The target is a DUF7673 domain-containing protein, possibly a single domain of it: MEDRVRFALEKLLNVAHGDSGQSRRVANFILAWWNAEVHGGFDLTDLANLDRDVCEDMVTVFAWLAREEDVVYPDAYKPEIIQIIRRWRPHIEID

The starting binder is a nanobody: QVQLQESGGGLVQAGGSLRLSCTTSGFTSSIGLNSWFRQAPGEEREFVGAILNTGGSTDYADSVEGRFTISRDNAKNTFYLQMNSLKTEDTAVYYCARALAGTAVGRRPEEWDVWGQGTQVTVSS

The two are predicted to dock like this:
Amino acid sequence: MEDRVRFALEKLLNVAHGDSGQSRRVANFILAWWNAEVHGGFDLTDLANLDRDVCEDMVTVFAWLAREEDVVYPDAYKPEIIQIIRRWRPHIEID
Amino acid sequence: QVQLQESGGGLVQAGGSLRLSCTTSGFTSSIGLNSWFRQAPGEEREFVGAILNTGGSTDYADSVEGRFTISRDNAKNTFYLQMNSLKTEDTAVYYCARALAGTAVGRRPEEWDVWGQGTQVTVSS
């Protein structure tokens, strides 16, 4: 993962740790990547309810994912993603 | 409370180098982003670059790319701006900034939550 994509992803992770409607929608994007079967998908119409810069970071991450030949996950950010799950999916068991 | 303090500013000749420091304190979370901005007399604050707290990834304004390097020392809660090949147009007050958890950042000053007091850098010809 190149630095530009990693920077975009870390900005999105920071947003997802908040408590706003935007934080929730960004969490949905990250968790759809992490495990959509468990956490649900990302509603594309939510792009209209996000800051432009947030949308651009999503596009950067998505474009990088679309070019990968193999399935890749953001495993390096597992501790941050676990905190996002606890905040936005409090009924899900993560052990 | 969250606090940032810059140091290391001064007078330097064009073509020279200078290293700025930003010491952070009072943070309760490892999540967040750190950045440098600068403001020349009569100008608005402009983005210089940013560094991630966890990954070490960096983003730079086009005007400084290849000349400036941001790094950090987690043990000292300090991040740095190494400025090389300085030009007279780099003369400005330099500020460090931090975005708290939940903040959507970009390159605009109003997108950053916490600011230091600034340190003057003057590049003479």

The site is largely helical. The nanobody's CDR2 meets target Phe7 and Glu10, CDR1 touches target His17, and CDR3 lies along target Lys11, Asn14 and His17. Numbering is sequential along each chain and follows no antibody scheme. All structures and effects on binding are a prediction model's presumably reasonable guesses, not measurements.

## Design 1: positions 100 and 102

Asparagine goes in place of Leu100 and tryptophan in place of Gly102, both CDR3 residues whose backbones hydrogen-bond to target Asn14. Predicted binding is reduced. The model finds no reliable pose, and either edit could be disturbing the loop's fit.

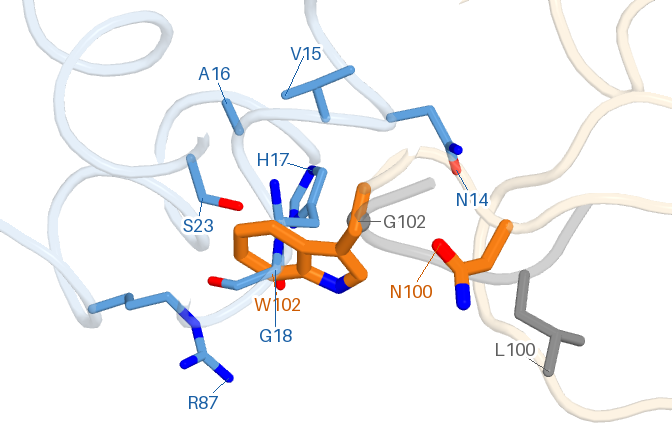
Binder Asn100 and Trp102 are laid onto the earlier pose near target Asn14 and His17, with old side chains gray, new ones orange and target residues blue. The close-ups each come from a single predicted structure, whose polar contacts are dashed; only those that persist from model to model count as bonds in the text.

## Design 2: position 102

The only edit is alanine in place of Gly102, which pairs backbone to backbone with target Asn14. Computed binding goes down, and the pose becomes uncertain. Even a methyl group may be too large here, or the loop may need a conformation that favors glycine.

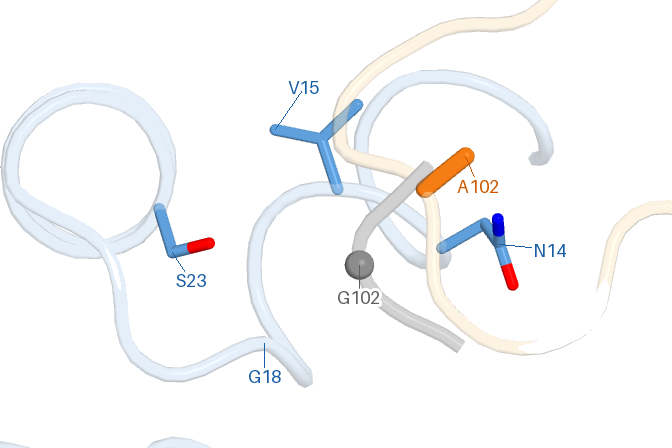
Alanine in place of binder Gly102 is laid onto the earlier pose near target Asn14 and Val15.

## Design 3: position 101

Phenylalanine in place of Ala101 enlarges a side chain that rests against target His17. This design is predicted to bind worse. It has no dependable placement, perhaps because the ring cannot fit where the methyl group does.

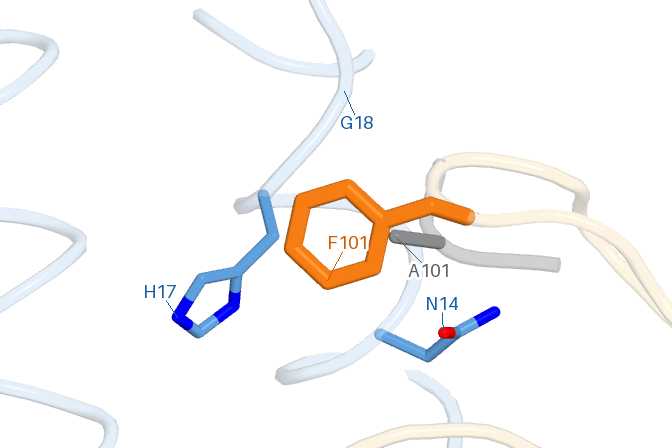
Phenylalanine in place of binder Ala101 is shown with target Asn14, His17 and Gly18.

## Design 4: positions 57 and 111

Isoleucine goes in place of Ser57, which grazes target Arg6 and Phe7, and leucine in place of Glu111, which sits near the like-charged target Asp53. The modelled interaction gets weaker. No clear pose emerges, so any benefit from removing the charge cannot be separated from the cost of either new side chain.

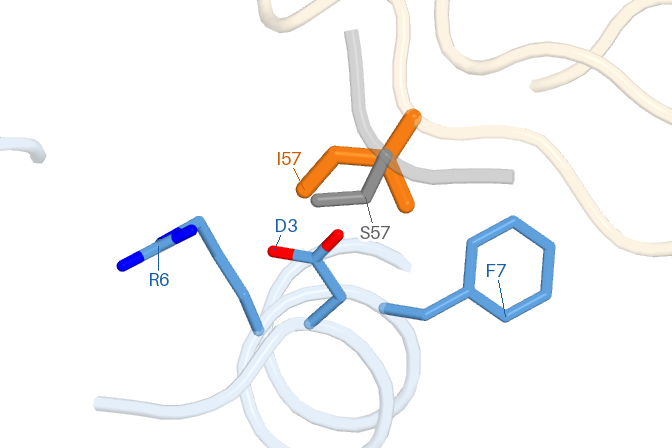
Isoleucine in place of binder Ser57 is shown with target Asp3, Arg6 and Phe7.

## Design 5: position 102

Tyrosine in place of Gly102 adds a ring at the backbone contact with target Asn14. By the model, the nanobody is less likely to bind. Its placement is again uncertain, consistent with a position that has no room for a side chain.

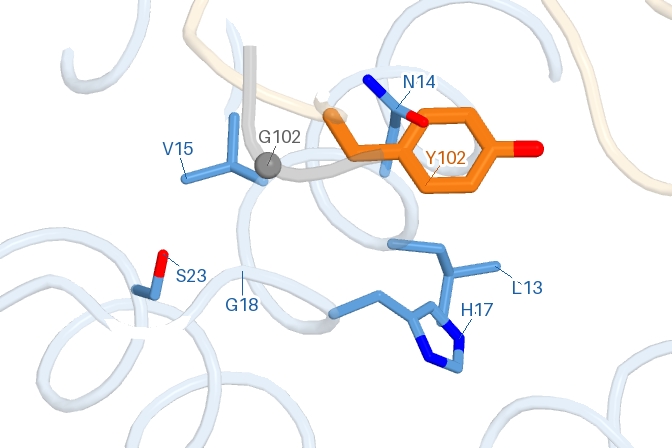
Tyrosine in place of binder Gly102 is laid onto the earlier pose near target Asn14 and Gly18.

## Design 6: position 54

Arginine goes in place of Thr54, a CDR2 residue hydrogen-bonded to target Glu10. Predicted binding is improved, and this becomes the working design.

Arg54 holds target Glu10 through its backbone and reaches further across the target, bonding to the Ala76 backbone, lying against Tyr77 and forming a salt bridge with Glu80. Its length and positive charge probably suit this acidic patch.

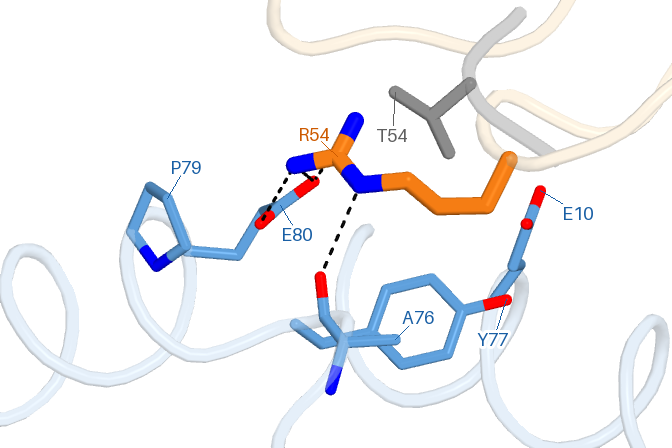
Arginine in place of binder Thr54 is shown with target Glu10, Ala76, Tyr77 and Glu80.

## Design 7: position 59

The edit is phenylalanine in place of Asp59, which lies against target Phe7. Computed binding goes down. The new ring touches target Arg4 and Phe7, and binder Phe47 also reaches Phe7, but binder Ser57 leaves target Asp3. The added packing may not repay that loss or the removal of a negative charge near Arg4.

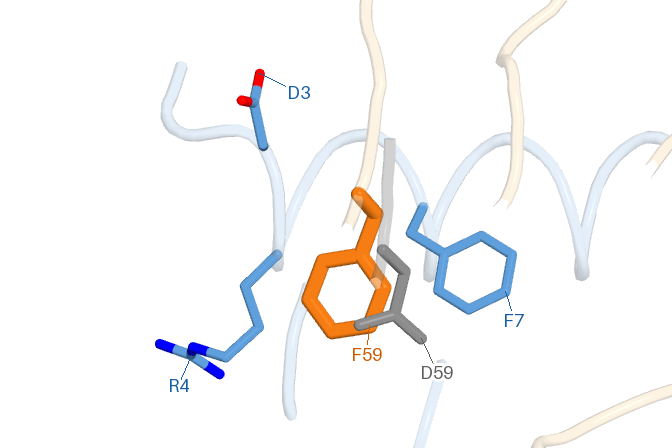
Phenylalanine in place of binder Asp59 is shown with target Asp3, Arg4 and Phe7.

## Design 8: position 33

Phenylalanine goes in place of Leu33, a CDR1 residue nestled against target Lys11 and Asn14. The modelled interaction gets much weaker. The ring keeps both neighbors and adds target Glu10, but binder Gly32 loses its backbone bond to Asn14. The extra bulk probably displaces the loop.

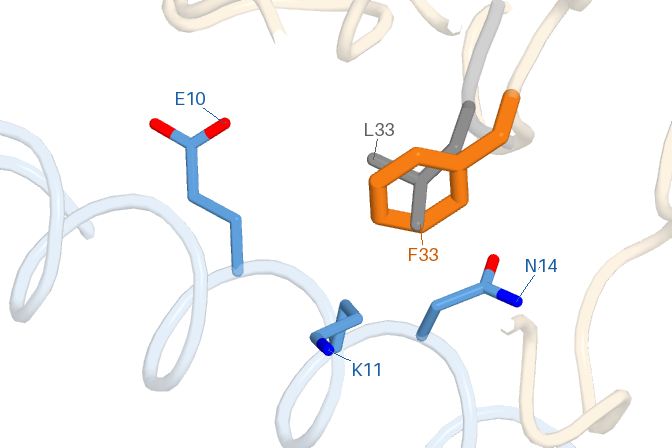
Phenylalanine in place of binder Leu33 is shown with target Glu10, Lys11 and Asn14.

## Design 9: position 32

This design has lysine in place of Gly32, whose backbone bonds to target Asn14. It is predicted to bind worse. Lysine finds no lasting partner, although binder Ile31 reaches target Leu13 and binder Asn53 bonds to target Glu80. Losing the Asn14 bond is the likely cost.

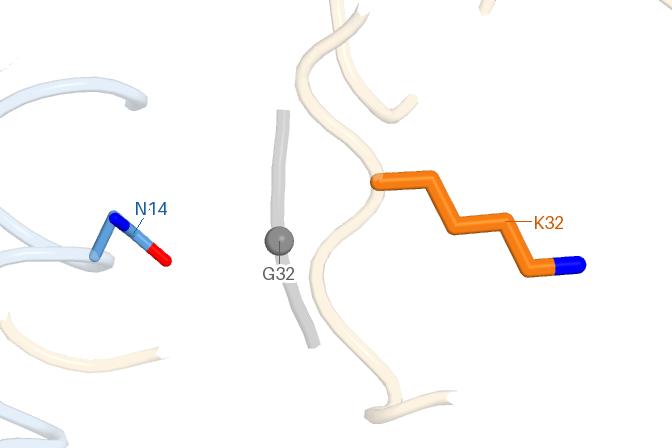
Lysine in place of binder Gly32 is shown with target Asn14.

## Design 10: positions 52 and 111

Serine goes in place of Leu52, which touches target Arg6, Phe7 and Glu10, and aspartate in place of Glu111, near target Asp53. Computed binding goes up, and both edits join Arg54 in the working design.

Ser52 stays against Phe7 and Glu10 and adds a hydrogen bond to the latter, while binder Leu33 and Ser57 close in on Phe7. Asp111 makes no consistent contact. A closer polar fit at 52 or less repulsion at 111 could be responsible, but neither edit is tested alone.

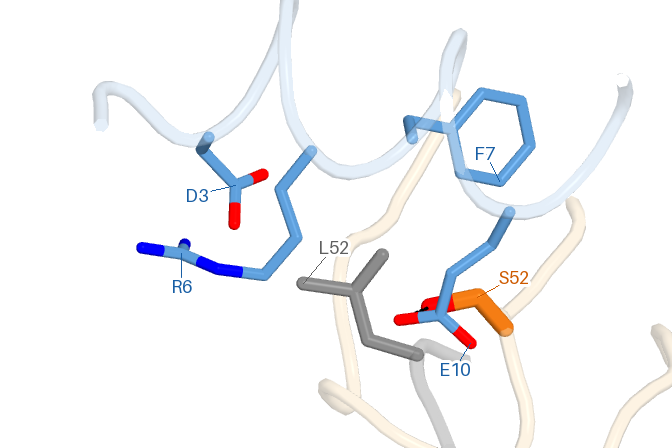
Serine in place of binder Leu52 is shown with target Arg6, Phe7 and Glu10.

## Design 11: positions 31 and 103

Serine goes in place of Ile31, which contacts target Glu10, Leu13, His17 and Glu80, and aspartate in place of Thr103, whose backbone bonds to target Asn14. Predicted binding is sharply reduced, with no trustworthy pose. Lost hydrophobic packing, an added charge near Asn14, or both could explain it.

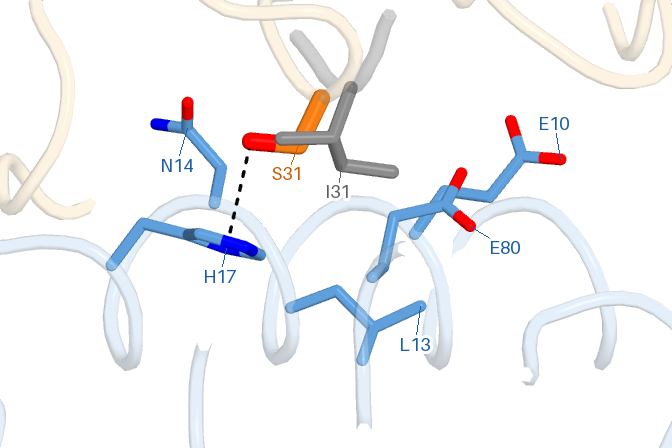
Serine in place of binder Ile31 is shown with target Glu10, Leu13, His17 and Glu80.

## Design 12: position 102

Valine in place of Gly102 puts a branched side chain at the backbone pairing with target Asn14. The design is far less likely to bind, by the model. It settles into no clear pose, plausibly for the same lack of room or flexibility as with alanine.

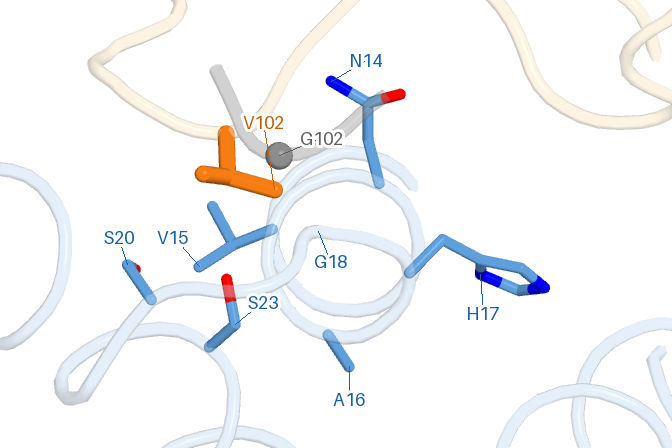
Valine in place of binder Gly102 is shown with target Asn14, Val15 and Gly18.

## Design 13: position 52

Tryptophan goes in place of Ser52, which touches target Phe7 and bonds to target Glu10. Computed binding goes down steeply. The indole lies against target Glu10 and Asn14, and binder Ser57 picks up a bond to Glu10. However, binder Leu33 leaves target Lys11, binder Ala50 leaves Phe7, and binder Arg54 loses its backbone bond to Glu10. So large a ring seems to wedge its neighbors away.

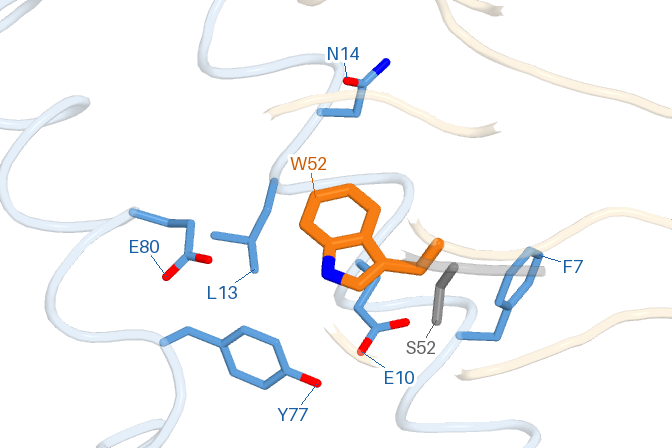
Tryptophan in place of binder Ser52 is shown with target Phe7, Glu10 and Asn14.

## Design 14: position 102

Asparagine in place of Gly102 brings a polar side chain to the backbone contact with target Asn14. The modelled interaction gets far weaker, and the pose is unresolved. Asparagine can often adopt glycine-like backbone angles, so crowding looks the likelier explanation.

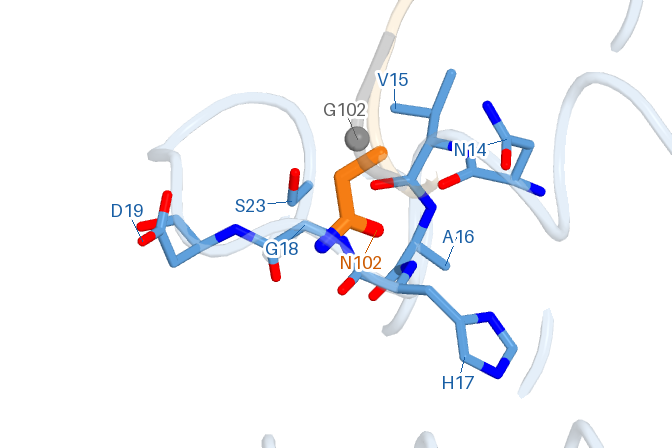
Asparagine in place of binder Gly102 is laid onto the earlier pose near target Asn14 and Gly18.

## Design 15: position 103

The edit is leucine in place of Thr103, another backbone partner of target Asn14. This design is predicted to bind much worse. That bond survives, while binder Ser57 and Thr58, over in CDR2, lose hydrogen bonds to target Asp3. The local contacts do not explain so large a drop.

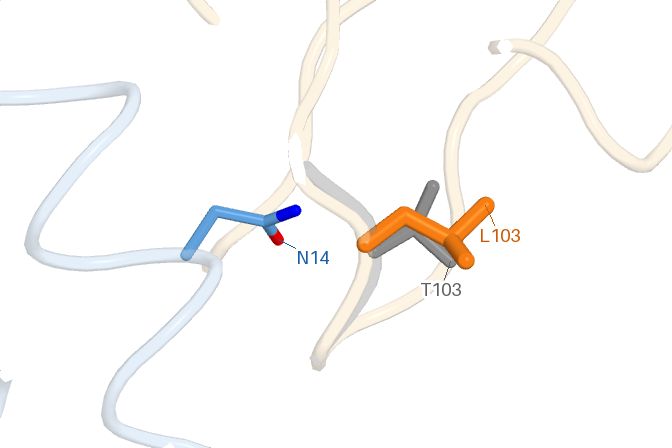
Leucine in place of binder Thr103 is shown with target Asn14.

## Design 16: positions 55 and 105

Phenylalanine goes in place of Gly55, whose backbone bonds to target Glu10, and glycine in place of Val105, which leans on target Lys11. Predicted binding is essentially unchanged, and neither edit is kept. Phe55 lies against target Arg6, Ala76 and Tyr77 but lacks the Glu10 bond, and Gly105 hardly reaches Lys11. Gains and losses may cancel.

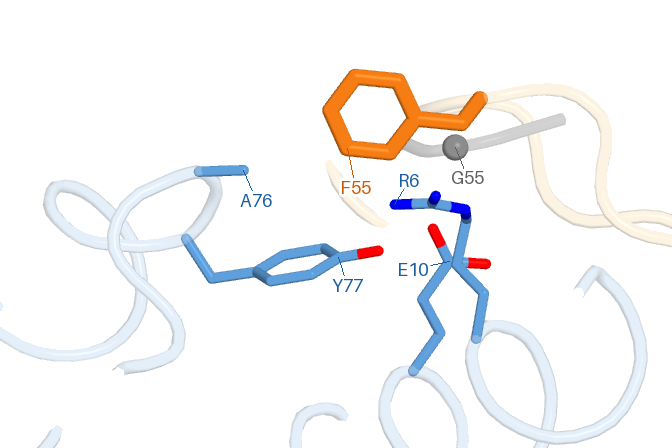
Phenylalanine in place of binder Gly55 is shown with target Arg6, Glu10, Ala76 and Tyr77.

## Design 17: position 51

Tyrosine goes in place of Ile51, which only brushes target Phe7. The modelled interaction gets stronger, and the working design takes on Tyr51.

The tyrosine itself still scarcely meets Phe7. Elsewhere, binder Ser29, Ser57 and Thr58 gain hydrogen bonds to target Asn14, Glu10 and Asp3, respectively, while binder Ile31 leaves target His17 and binder Ser52 and Arg54 give up some contact with Glu10. The benefit is probably indirect, through a shift in the loops.

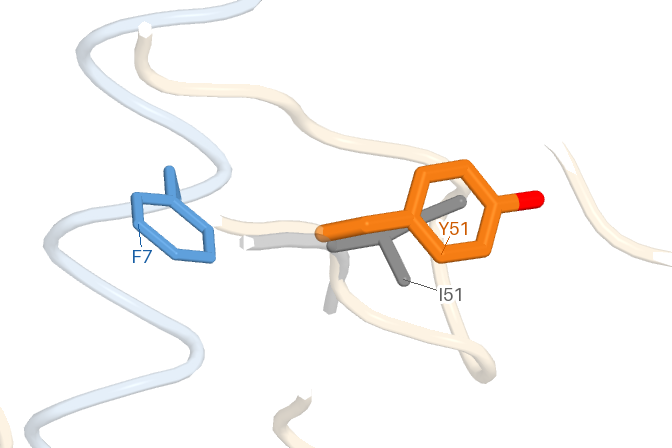
Tyrosine in place of binder Ile51 is shown with target Phe7.

## Design 18: positions 57 and 58

Asparagine goes in place of Ser57, which touches target Phe7 and bonds to Glu10, and tyrosine in place of Thr58, which bonds to target Asp3. Predicted binding is reduced. Tyr58 spreads over target Asp3, Arg6 and Phe7 and bonds to Glu10, but Asn57 has no stable partner and binder Ser29 loses target Asn14. The new packing may not make up for the lost hydrogen bonds.

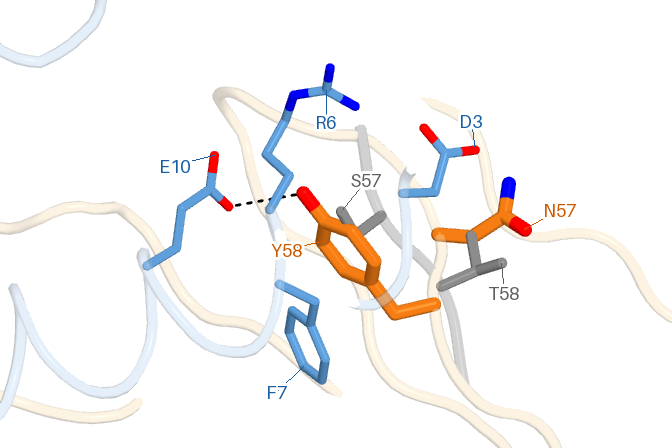
Binder Asn57 and Tyr58 are shown with target Asp3, Arg6, Phe7 and Glu10, with the old binder laid onto the new pose.

## Design 19: positions 56 and 57

Arginine goes in place of Gly56, which skims target Asp3, and tyrosine in place of Ser57, a partner of target Phe7 and Glu10. By the model, this design is much less likely to bind. Arg56 rests on Asp3, but Tyr57 keeps neither of serine's contacts, and binder Thr58 loses its backbone bond to Asp3. Either large side chain could be pushing CDR2 out of position.

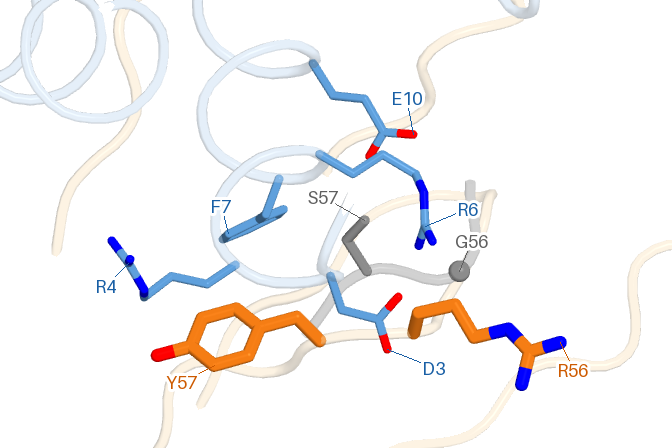
Binder Arg56 and Tyr57 are shown with target Asp3, Arg6, Phe7 and Glu10.

## What the predictions favor

The best overall is design 17, which carries Tyr51, Ser52, Arg54 and Asp111 and is predicted to bind far better than the start: QVQLQESGGGLVQAGGSLRLSCTTSGFTSSIGLNSWFRQAPGEEREFVGAYSNRGGSTDYADSVEGRFTISRDNAKNTFYLQMNSLKTEDTAVYYCARALAGTAVGRRPEDWDVWGQGTQVTVSS

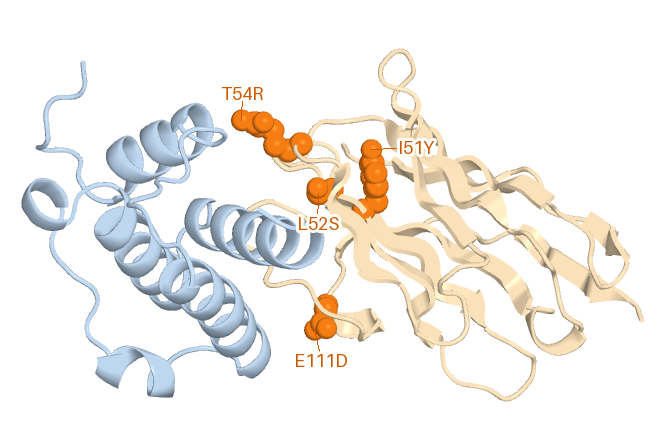
The whole final complex has the target in pale blue, the binder in pale orange and the side chains that differ from the start as orange spheres.

In this confidently modelled interface, target Asn14 is held by the backbones of binder Leu100, Gly102 and Thr103. The predictions favor glycine at 102 over every replacement tried, alanine over phenylalanine at 101, and threonine at 103. In CDR1 they favor glycine at 32 and leucine over a ring at 33. Binder Ile31 supplies packing against target Leu13, though it is changed only in a pair.

Along target Asp3, Phe7 and Glu10, the predictions favor small hydroxyl side chains at binder positions 52, 57 and 58, with much of that evidence coming from paired edits. They favor a long, positive arginine at 54 to reach target Tyr77 and Glu80, and tyrosine at 51, apparently as indirect support. Binder Asp111 ends up near the like-charged target Asp53, so the best choice there remains open. The main thing to avoid is added bulk where the loops already lie close to the target, especially when it costs hydrogen bonds to target Asp3, Glu10 or Asn14.